The target is a DUF1801 domain-containing protein.

Target sequence: MADDEKNFSAEEREAMKEAAADKRKSRSRARKTPEDVRAEGLADLEAAIAKLPDAGDRELSAALHDLVSEVAPELVPRTYYGMPAWGKDGKVLCFFQPASKFKARYGTFGFEPISNLDDGTMWPTAYALLDLSASNRTLLSERIRLAAS

Starting minibinder: MKLTPEERALLERFRALARQLIRSGITPLAEARAAFDRVAREHPGVDPDTVELFRNVFVSIVLKAAR

Co-folded model of the target and the binder:
Amino acid sequence: MADDEKNFSAEEREAMKEAAADKRKSRSRARKTPEDVRAEGLADLEAAIAKLPDAGDRELSAALHDLVSEVAPELVPRTYYGMPAWGKDGKVLCFFQPASKFKARYGTFGFEPISNLDDGTMWPTAYALLDLSASNRTLLSERIRLAAS
Amino acid sequence: MKLTPEERALLERFRALARQLIRSGITPLAEARAAFDRVAREHPGVDPDTVELFRNVFVSIVLKAAR
Repeated sequence: MADDEKNFSAEEREAMKEAAADKRKSRSRARKTPEDVRAEGLADLEAAIAKLPDAGDRELSAALHDLVSEVAPELVPRTYYGMPAWGKDGKVLCFFQPASKFKARYGTFGFEPISNLDDGTMWPTAYALLDLSASNRTLLSERIRLAAS
Repeated sequence: MKLTPEERALLERFRALARQLIRSGITPLAEARAAFDRVAREHPGVDPDTVELFRNVFVSIVLKAAR
């Protein structure tokens, strides 16, 4: 539409298309069986990983998906702002922001407010993540299990 | 889409905020979302669907540009 081209940049219009697609998926999935929602969300997550331009980001995202599937299999794969994510009860619980954004030095694994992470008056809700080494895997596994409980 | 004057004002504020967040290197999704939501509360005349659209657009832009 001519108004959209005058009012919004190409980058903004692309983001608008993505947001509209995400909203349509969310509405459609609210009426589907859990099995269908999981299958569709998995396809979305796999496609989002495949589209990442950096091989390291693709490998780390896939490894995180394997990790979340192992430690919190009840979480439902999906996308969130085009990022890999995992949900509970139709809401995003955790997500991975790949470093492939050109100026980012690290990826971020983050947790949404529905995560069961409250601990006194301060607790971590995100981690800068360069790799999934044994120690990182151990720590993140414990945080994901707790968040999803 | 046709924009009301208040919708244009919100759009311009969101553009400015997005540039600021990108320059500052803000990475956490929750902080970006909260910043946009705080601005949106100052524009109660913009319909909620438009606020949601603009927020999602500019959060996505910030996240894709984040360091």

Every structure and binding outcome described here comes from computational prediction, not measurement.

The first mutant combines Phe54Leu and Asn56Leu, both in the binder's third helix. Of the two designs, the starting one is predicted to bind better, and it remains the running best. Phe54 packs against target Phe8, and Asn56 hydrogen-bonds to target Tyr81. Leucine offers a smaller surface than the aromatic ring and cannot replace the amide's hydrogen bond. Either loss could matter, but the mutant has no reliable pose to inspect.

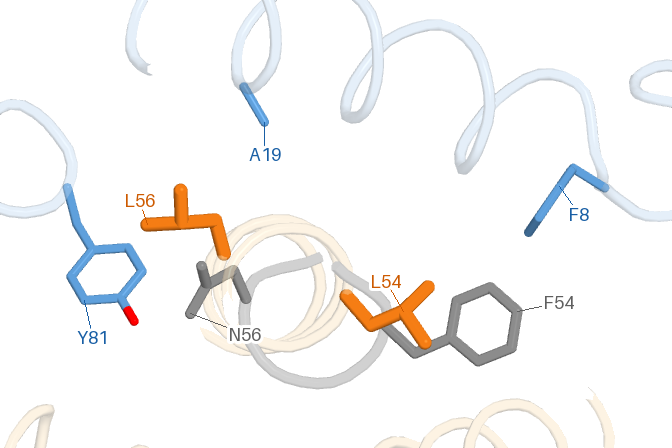
Asn56Leu and Phe54Leu with target Phe8, Ala19 and Tyr81; in close-ups the old side chain is gray, the new one orange and the target's residues blue. The close-ups each come from a single predicted structure, whose polar contacts are dashed; the description keeps to bonds found in a majority of the models.

Val59Ile, also in the third helix, probably makes little difference to binding. Both side chains are branched and hydrophobic, and both rest against target Tyr81. The extra carbon seems to fit without adding anything useful, so valine stays.

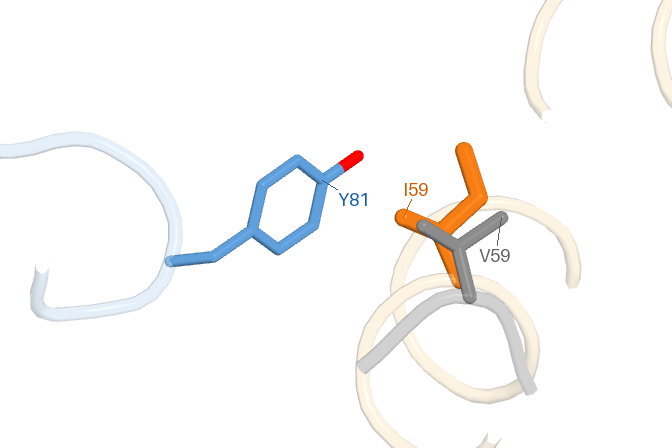
Val59Ile with target Tyr81.

Against the running best, the third-helix pair Phe54Met and Leu63Met likely loses on binding by a wide margin. The original residues lie against target Phe8 and Tyr81, respectively, and the mutant cannot be placed with confidence. Methionine keeps both sites hydrophobic, which suggests that at least one needs the shape of a ring or branch that a flexible chain lacks.

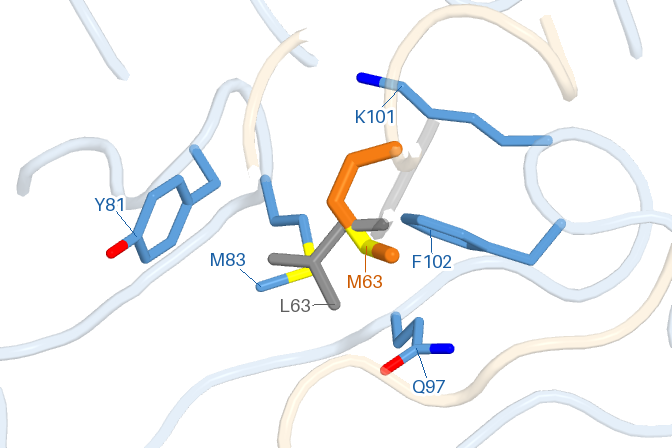
Leu63Met with target Tyr81, Met83 and Phe102.

The mutant with Met1Lys at the N-terminus and Leu63Trp in the third helix is predicted to bind much worse. Met1 packs on target Phe8 and makes backbone hydrogen bonds to target Asp4 and Asn7, while Leu63 meets target Tyr81. No dependable pose emerges. Lysine brings charge to a hydrophobic contact and tryptophan may be too bulky, but their effects cannot be separated.

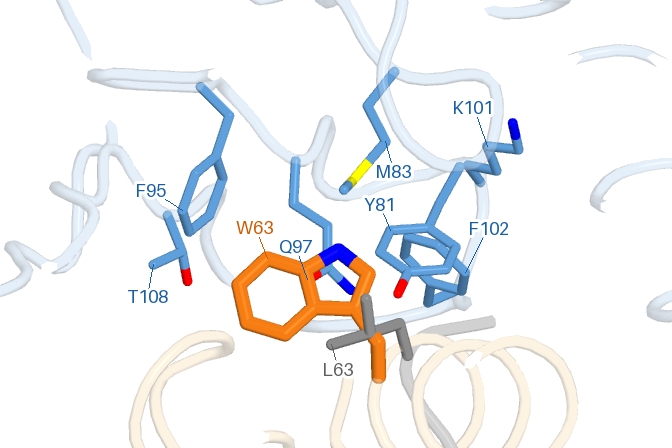
Leu63Trp with target Tyr81, Met83, Phe95 and Phe102.

Introducing Lys2Val in the N-terminal loop and Arg33Trp in the second helix is expected to lower binding sharply. Lys2 only grazes target Asp3, whereas Arg33 hydrogen-bonds to target Tyr80 and forms a salt bridge with target Glu112. The mutant's placement is uncertain. Arg33Trp is the likelier cause, since an indole cannot supply arginine's charge or flexible reach.

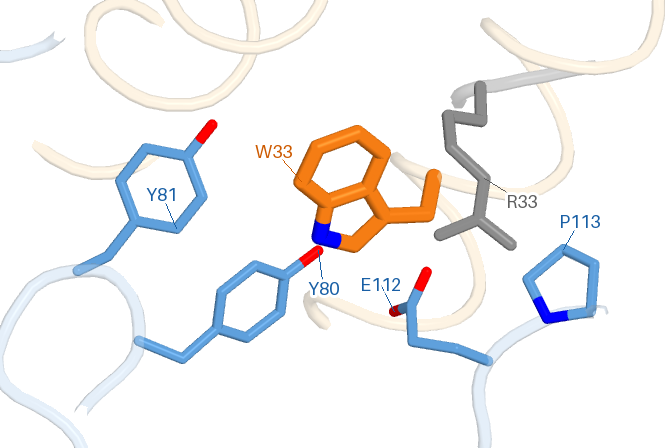
Arg33Trp with target Tyr80, Tyr81 and Glu112.

With Arg33Phe in the second helix and Leu53Arg in the third, the binder is predicted to engage the target far less readily. Phenylalanine can make neither of Arg33's polar contacts. Leu53 just brushes target Met16 and Ala19, a nonpolar surface with little to offer an arginine. Again no trustworthy pose forms, and either change could be responsible.

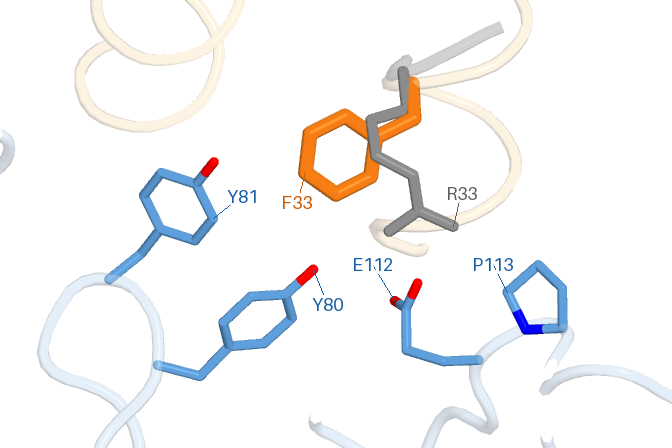
Arg33Phe with target Tyr80, Tyr81 and Glu112.

The next mutant pairs Ser60Arg in the third helix with Arg67Gln at the C-terminus. Of the running best and this mutant, the better predicted binder is the mutant. Ser60 hardly reaches target Glu18 and Tyr81. Arginine packs against both and against target Ala15, and forms salt bridges with target Glu18 and Asp22. Position 67 shifts from target Lys103 to Phe102, and binder Asn56 gains contact with target Ala19. Matching the acidic helix face plausibly drives the gain, though removing a positive charge beside target Lys103 may also help. Both changes are carried forward.

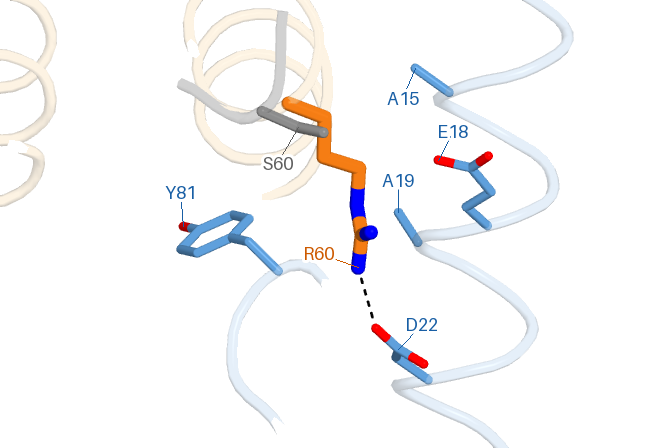
Ser60Arg with target Ala15, Glu18, Asp22 and Tyr81.

Leu11Glu in the first helix, together with Val57Trp in the third, probably impairs binding severely. Leu11 packs on target Phe8, and Val57 sits against target Glu12, Ala15 and Met16. The mutant yields no convincing pose. A carboxylate is a poor partner for a phenyl ring, and tryptophan may hold the two helices apart where valine fits between them.

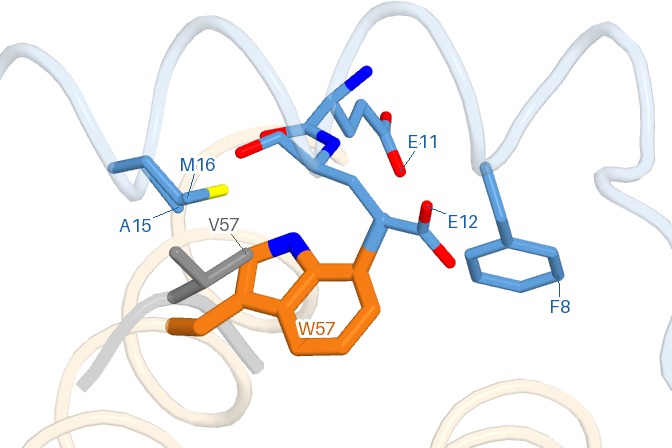
Val57Trp with target Glu12, Ala15 and Met16.

Against the running best, Arg8Leu in the first helix with Asn56Ile in the third likely loses on binding. Binder Arg8 hydrogen-bonds to target Asn7, which leucine scarcely touches. Asn56 packs on target Ala19, but isoleucine makes only glancing contact there and with target Tyr81. Binder Ile61 picks up target Ala15, apparently too little to compensate for two weakened contacts.

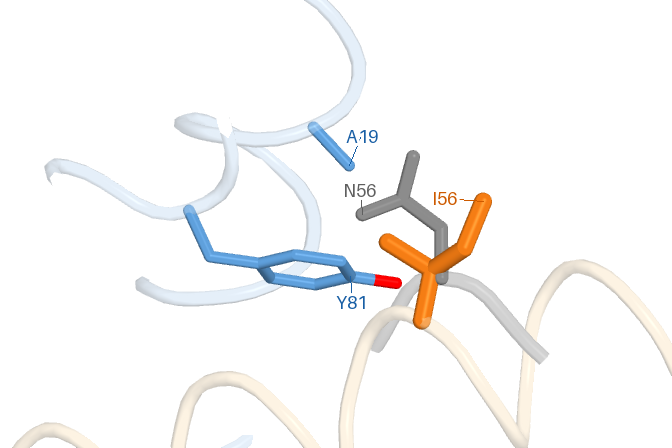
Asn56Ile with target Ala19 and Tyr81.

The third-helix mutant Val57Phe, a single change, is predicted to bind much worse. Valine's fit against target Glu12, Ala15 and Met16 gives way to a complex with no well-defined pose. Because phenylalanine is also hydrophobic, size is the probable problem. This also suggests that tryptophan here could have been enough to account for its mutant's result.

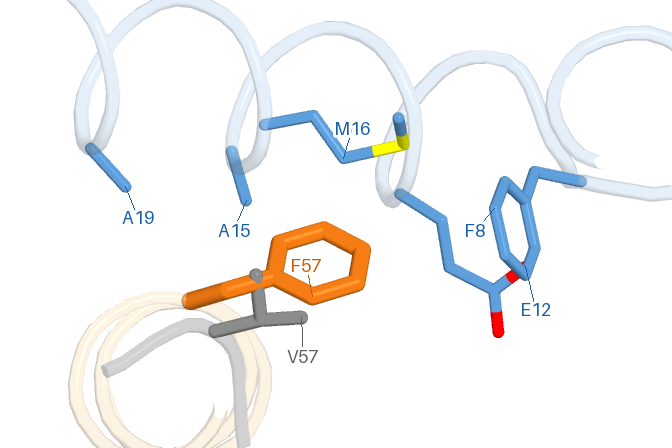
Val57Phe with target Glu12, Ala15 and Met16.

Introducing Arg8Glu in the first helix and Val57Lys in the third is expected to lower binding greatly. The mutant has no reliable placement. Glutamate cannot donate Arg8's hydrogen bond to target Asn7, and lysine puts a long, charged chain against target Ala15 and Met16. Nearby target Glu12 does not appear to rescue it. The result fits a size limit at position 57, although Arg8Glu may contribute.

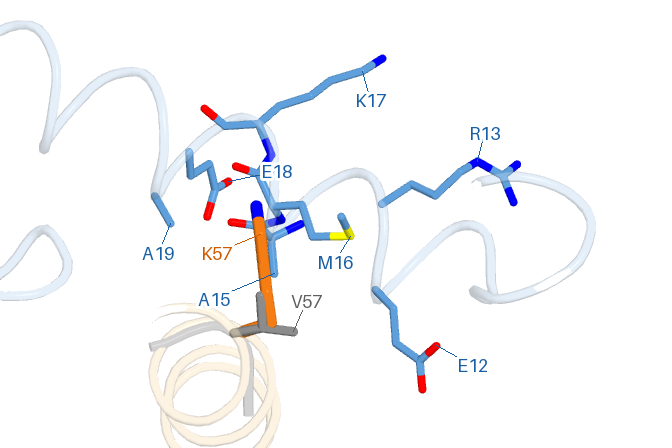
Val57Lys, with the mutant laid onto the earlier design's pose, beside target Glu12, Ala15 and Met16.

With Leu53Phe and Val59Lys in its third helix, the binder is predicted to bind less readily. Phenylalanine extends Leu53's contact with target Met16 to Ala19 and Ala20, and lysine still lies against target Tyr81. Binder Leu29, Ile61 and Gln67 gain contacts too, but Asn56 leaves target Ala19 and Val57 leaves target Glu12. The contacts do not clearly explain the loss; a charge beside the tyrosine ring or a nudged helix could be the cost.

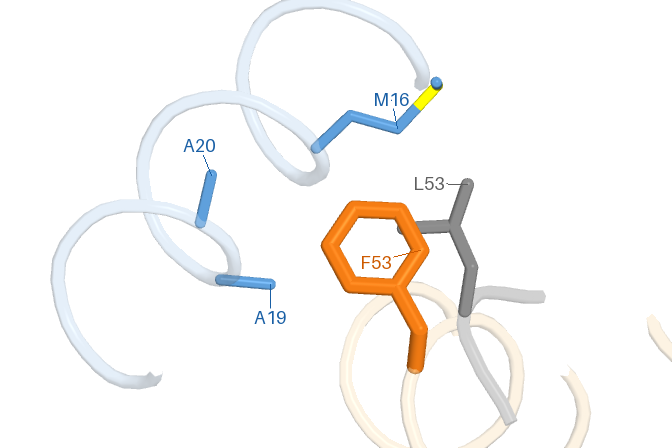
Leu53Phe with target Met16, Ala19 and Ala20.

Of the running best and the C-terminal mutant Gln67Asn, neither is predicted to be the clearly better binder. The shorter amide packs on target Gln97 in place of Phe102. This end of the chain seems able to trade one partner for another at little cost, and glutamine is retained.

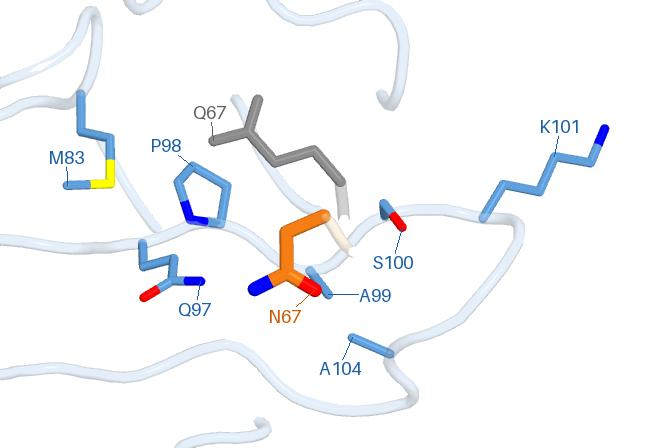
Gln67Asn with target Met83, Gln97 and Lys101.

Arg33Tyr in the second helix, combined with Gln67Trp at the C-terminus, probably impairs binding. Tyrosine loses arginine's hydrogen bond to target Tyr80 and salt bridge with target Glu112, and only skims target Tyr81. Tryptophan moves from target Phe102 to Leu52 and Lys101, while binder Asn56 loses target Ala19. Every aromatic tried at position 33 accompanies a predicted loss, which points to the arginine's value, though each comes with a second change.

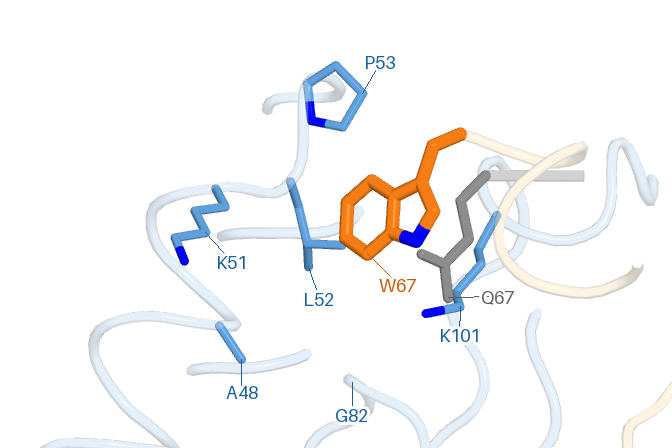
Gln67Trp, with the old binder laid onto the new pose, beside target Leu52 and Lys101.

Against the running best, Leu29Lys in the second helix likely loses heavily on binding. Leu29 nestles among target Tyr80, Tyr81 and Phe95, and with lysine the complex has no dependable pose. Burying a charge among these rings is probably costly. As the only change, it marks Leu29 as a likely hydrophobic anchor.

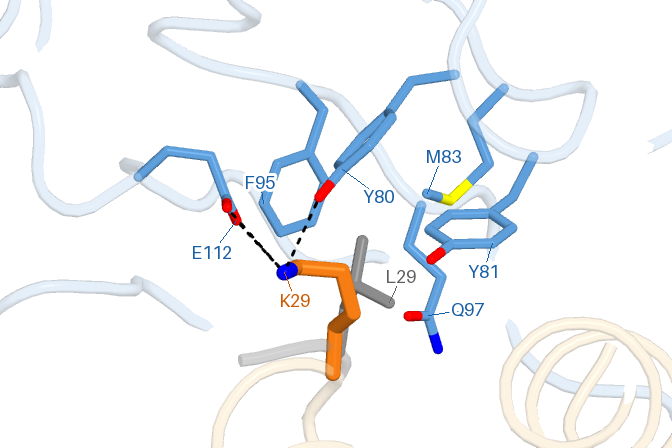
Leu29Lys with target Tyr80, Tyr81, Met83 and Phe95.

The Ala66Val mutant, changed at the end of the third helix, is predicted to bind about the same. Alanine lightly touches the target loop of Lys101, Phe102 and Lys103, and valine is just as marginal against the latter two. The added methyl groups appear to find nothing to fill, so alanine stays.

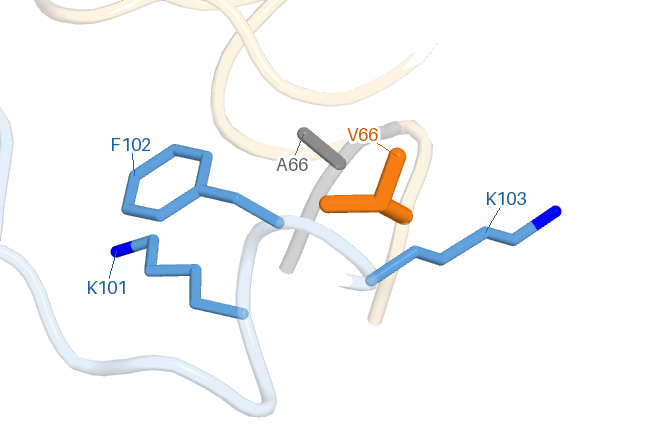
Ala66Val, with the old binder laid onto the new pose, beside target Lys101, Phe102 and Lys103.

Introducing Val57Ser in the third helix is expected to raise binding. Serine keeps the contacts with target Ala15 and Met16 and gives up target Glu12. Binder Glu52 now packs on target Lys23 and recovers the salt bridge it has in the starting design, while Asn56 shifts from target Ala19 to Tyr81. A smaller side chain may let the helix settle more favorably, consistent with the predicted losses for tryptophan, phenylalanine and lysine here. This mutant becomes the running best.

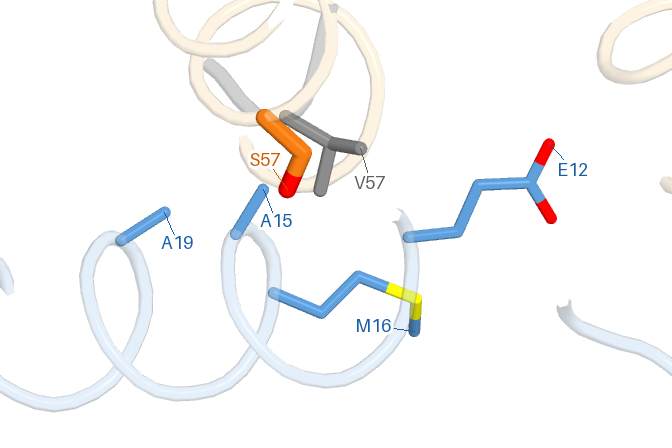
Val57Ser with target Glu12, Ala15 and Met16.

With Pro28Gln in the loop before the second helix and Ala30Met within that helix, the binder is predicted to bind far more readily. Neither original residue holds a steady contact. Glutamine hydrogen-bonds to target Thr108, and methionine reaches target Phe95, Thr125 and Ala126. Binder Leu63 also gains target Met83, while Gln67 takes over Ala66's contacts with target Phe102 and Lys103 and loses a backbone hydrogen bond to target Lys101. The two changes seem to extend the grip on the target's strands around the Leu29 anchor. Their shares of the gain are unknown, and both are carried forward.

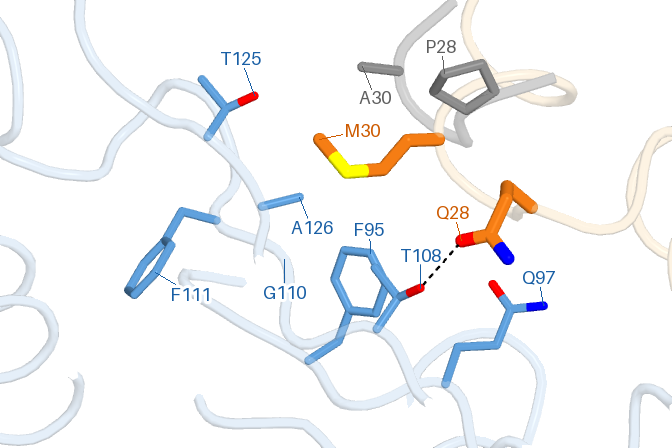
Ala30Met and Pro28Gln with target Phe95, Thr108, Thr125 and Ala126.

The next mutant carries Met1Asp at the N-terminus and Asn56Phe in the third helix. Of the two designs, the running best is predicted to bind better. Aspartate loses Met1's packing on target Phe8 and its backbone hydrogen bonds, and sits near the like charge of target Asp3. Phenylalanine still packs on target Tyr81 but cannot hydrogen-bond to it. Binder Phe54 gains target Met16, while Glu52 and Leu63 lose packing on target Lys23 and Met83, respectively. Repulsion and the missing hydrogen bonds could both contribute.

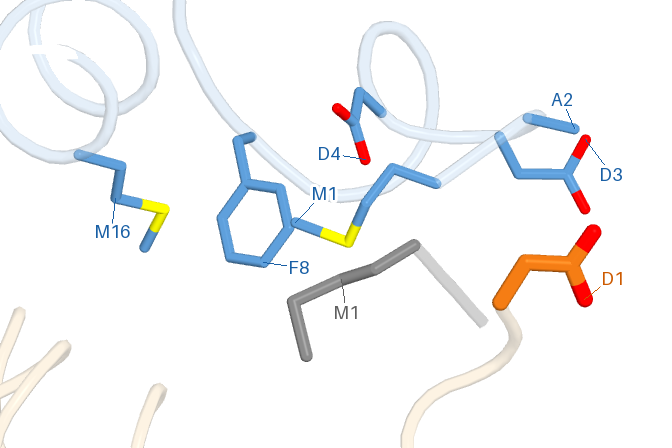
Met1Asp with target Asp3, Asp4 and Phe8.

The best design overall carries Pro28Gln, Ala30Met, Val57Ser, Ser60Arg and Arg67Gln. It is predicted to bind far better than the starting design, with a confidently modelled interface.

Final sequence: MKLTPEERALLERFRALARQLIRSGITQLMEARAAFDRVAREHPGVDPDTVELFRNSFVRIVLKAAQ

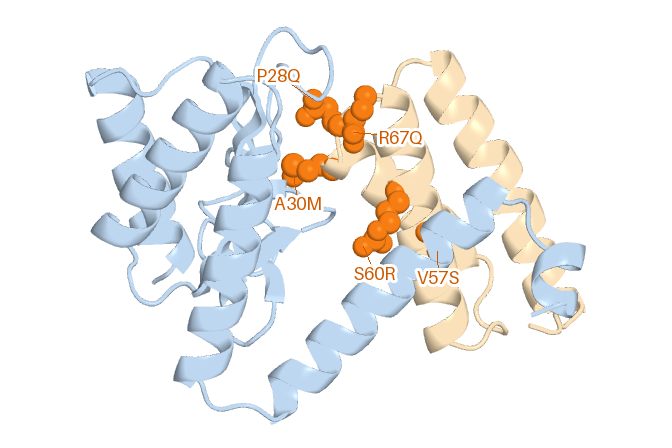
The whole final complex, with the target pale blue, the binder pale orange and the side chains that differ from the start as orange spheres.

The predictions favor a binder that grips both the target's N-terminal helical region and its aromatic patch around Tyr80, Tyr81 and Phe95. On that patch, they favor hydrophobic side chains at binder positions 29, 30, 59 and 63, with the clearest evidence for Leu29. Polar partners border these: Gln28 for target Thr108, Arg33 for target Tyr80 and Asn56 for target Tyr81.

Along the helical region, they favor a small residue at binder position 57, facing target Ala15 and Met16. Charges there are complementary, with binder Arg60 meeting target Glu18 and Asp22, Lys64 meeting target Glu18, and Asp49 and Glu52 meeting target Arg27 and Lys23. Binder Met1, Leu3, Leu11 and Phe54 provide nonpolar cover for target Phe8, and binder Arg8 and Arg15 hydrogen-bond to target Asn7.

The clearest things to avoid are bulk at binder position 57 and a lysine at 29. Paired changes also argue, less directly, against aromatics at 33, hydrophobic replacements at 56, charges beside target Phe8 and departures from Phe54 or Leu63. Conservative changes at 59, 66 and 67 are predicted to be tolerated but to gain little.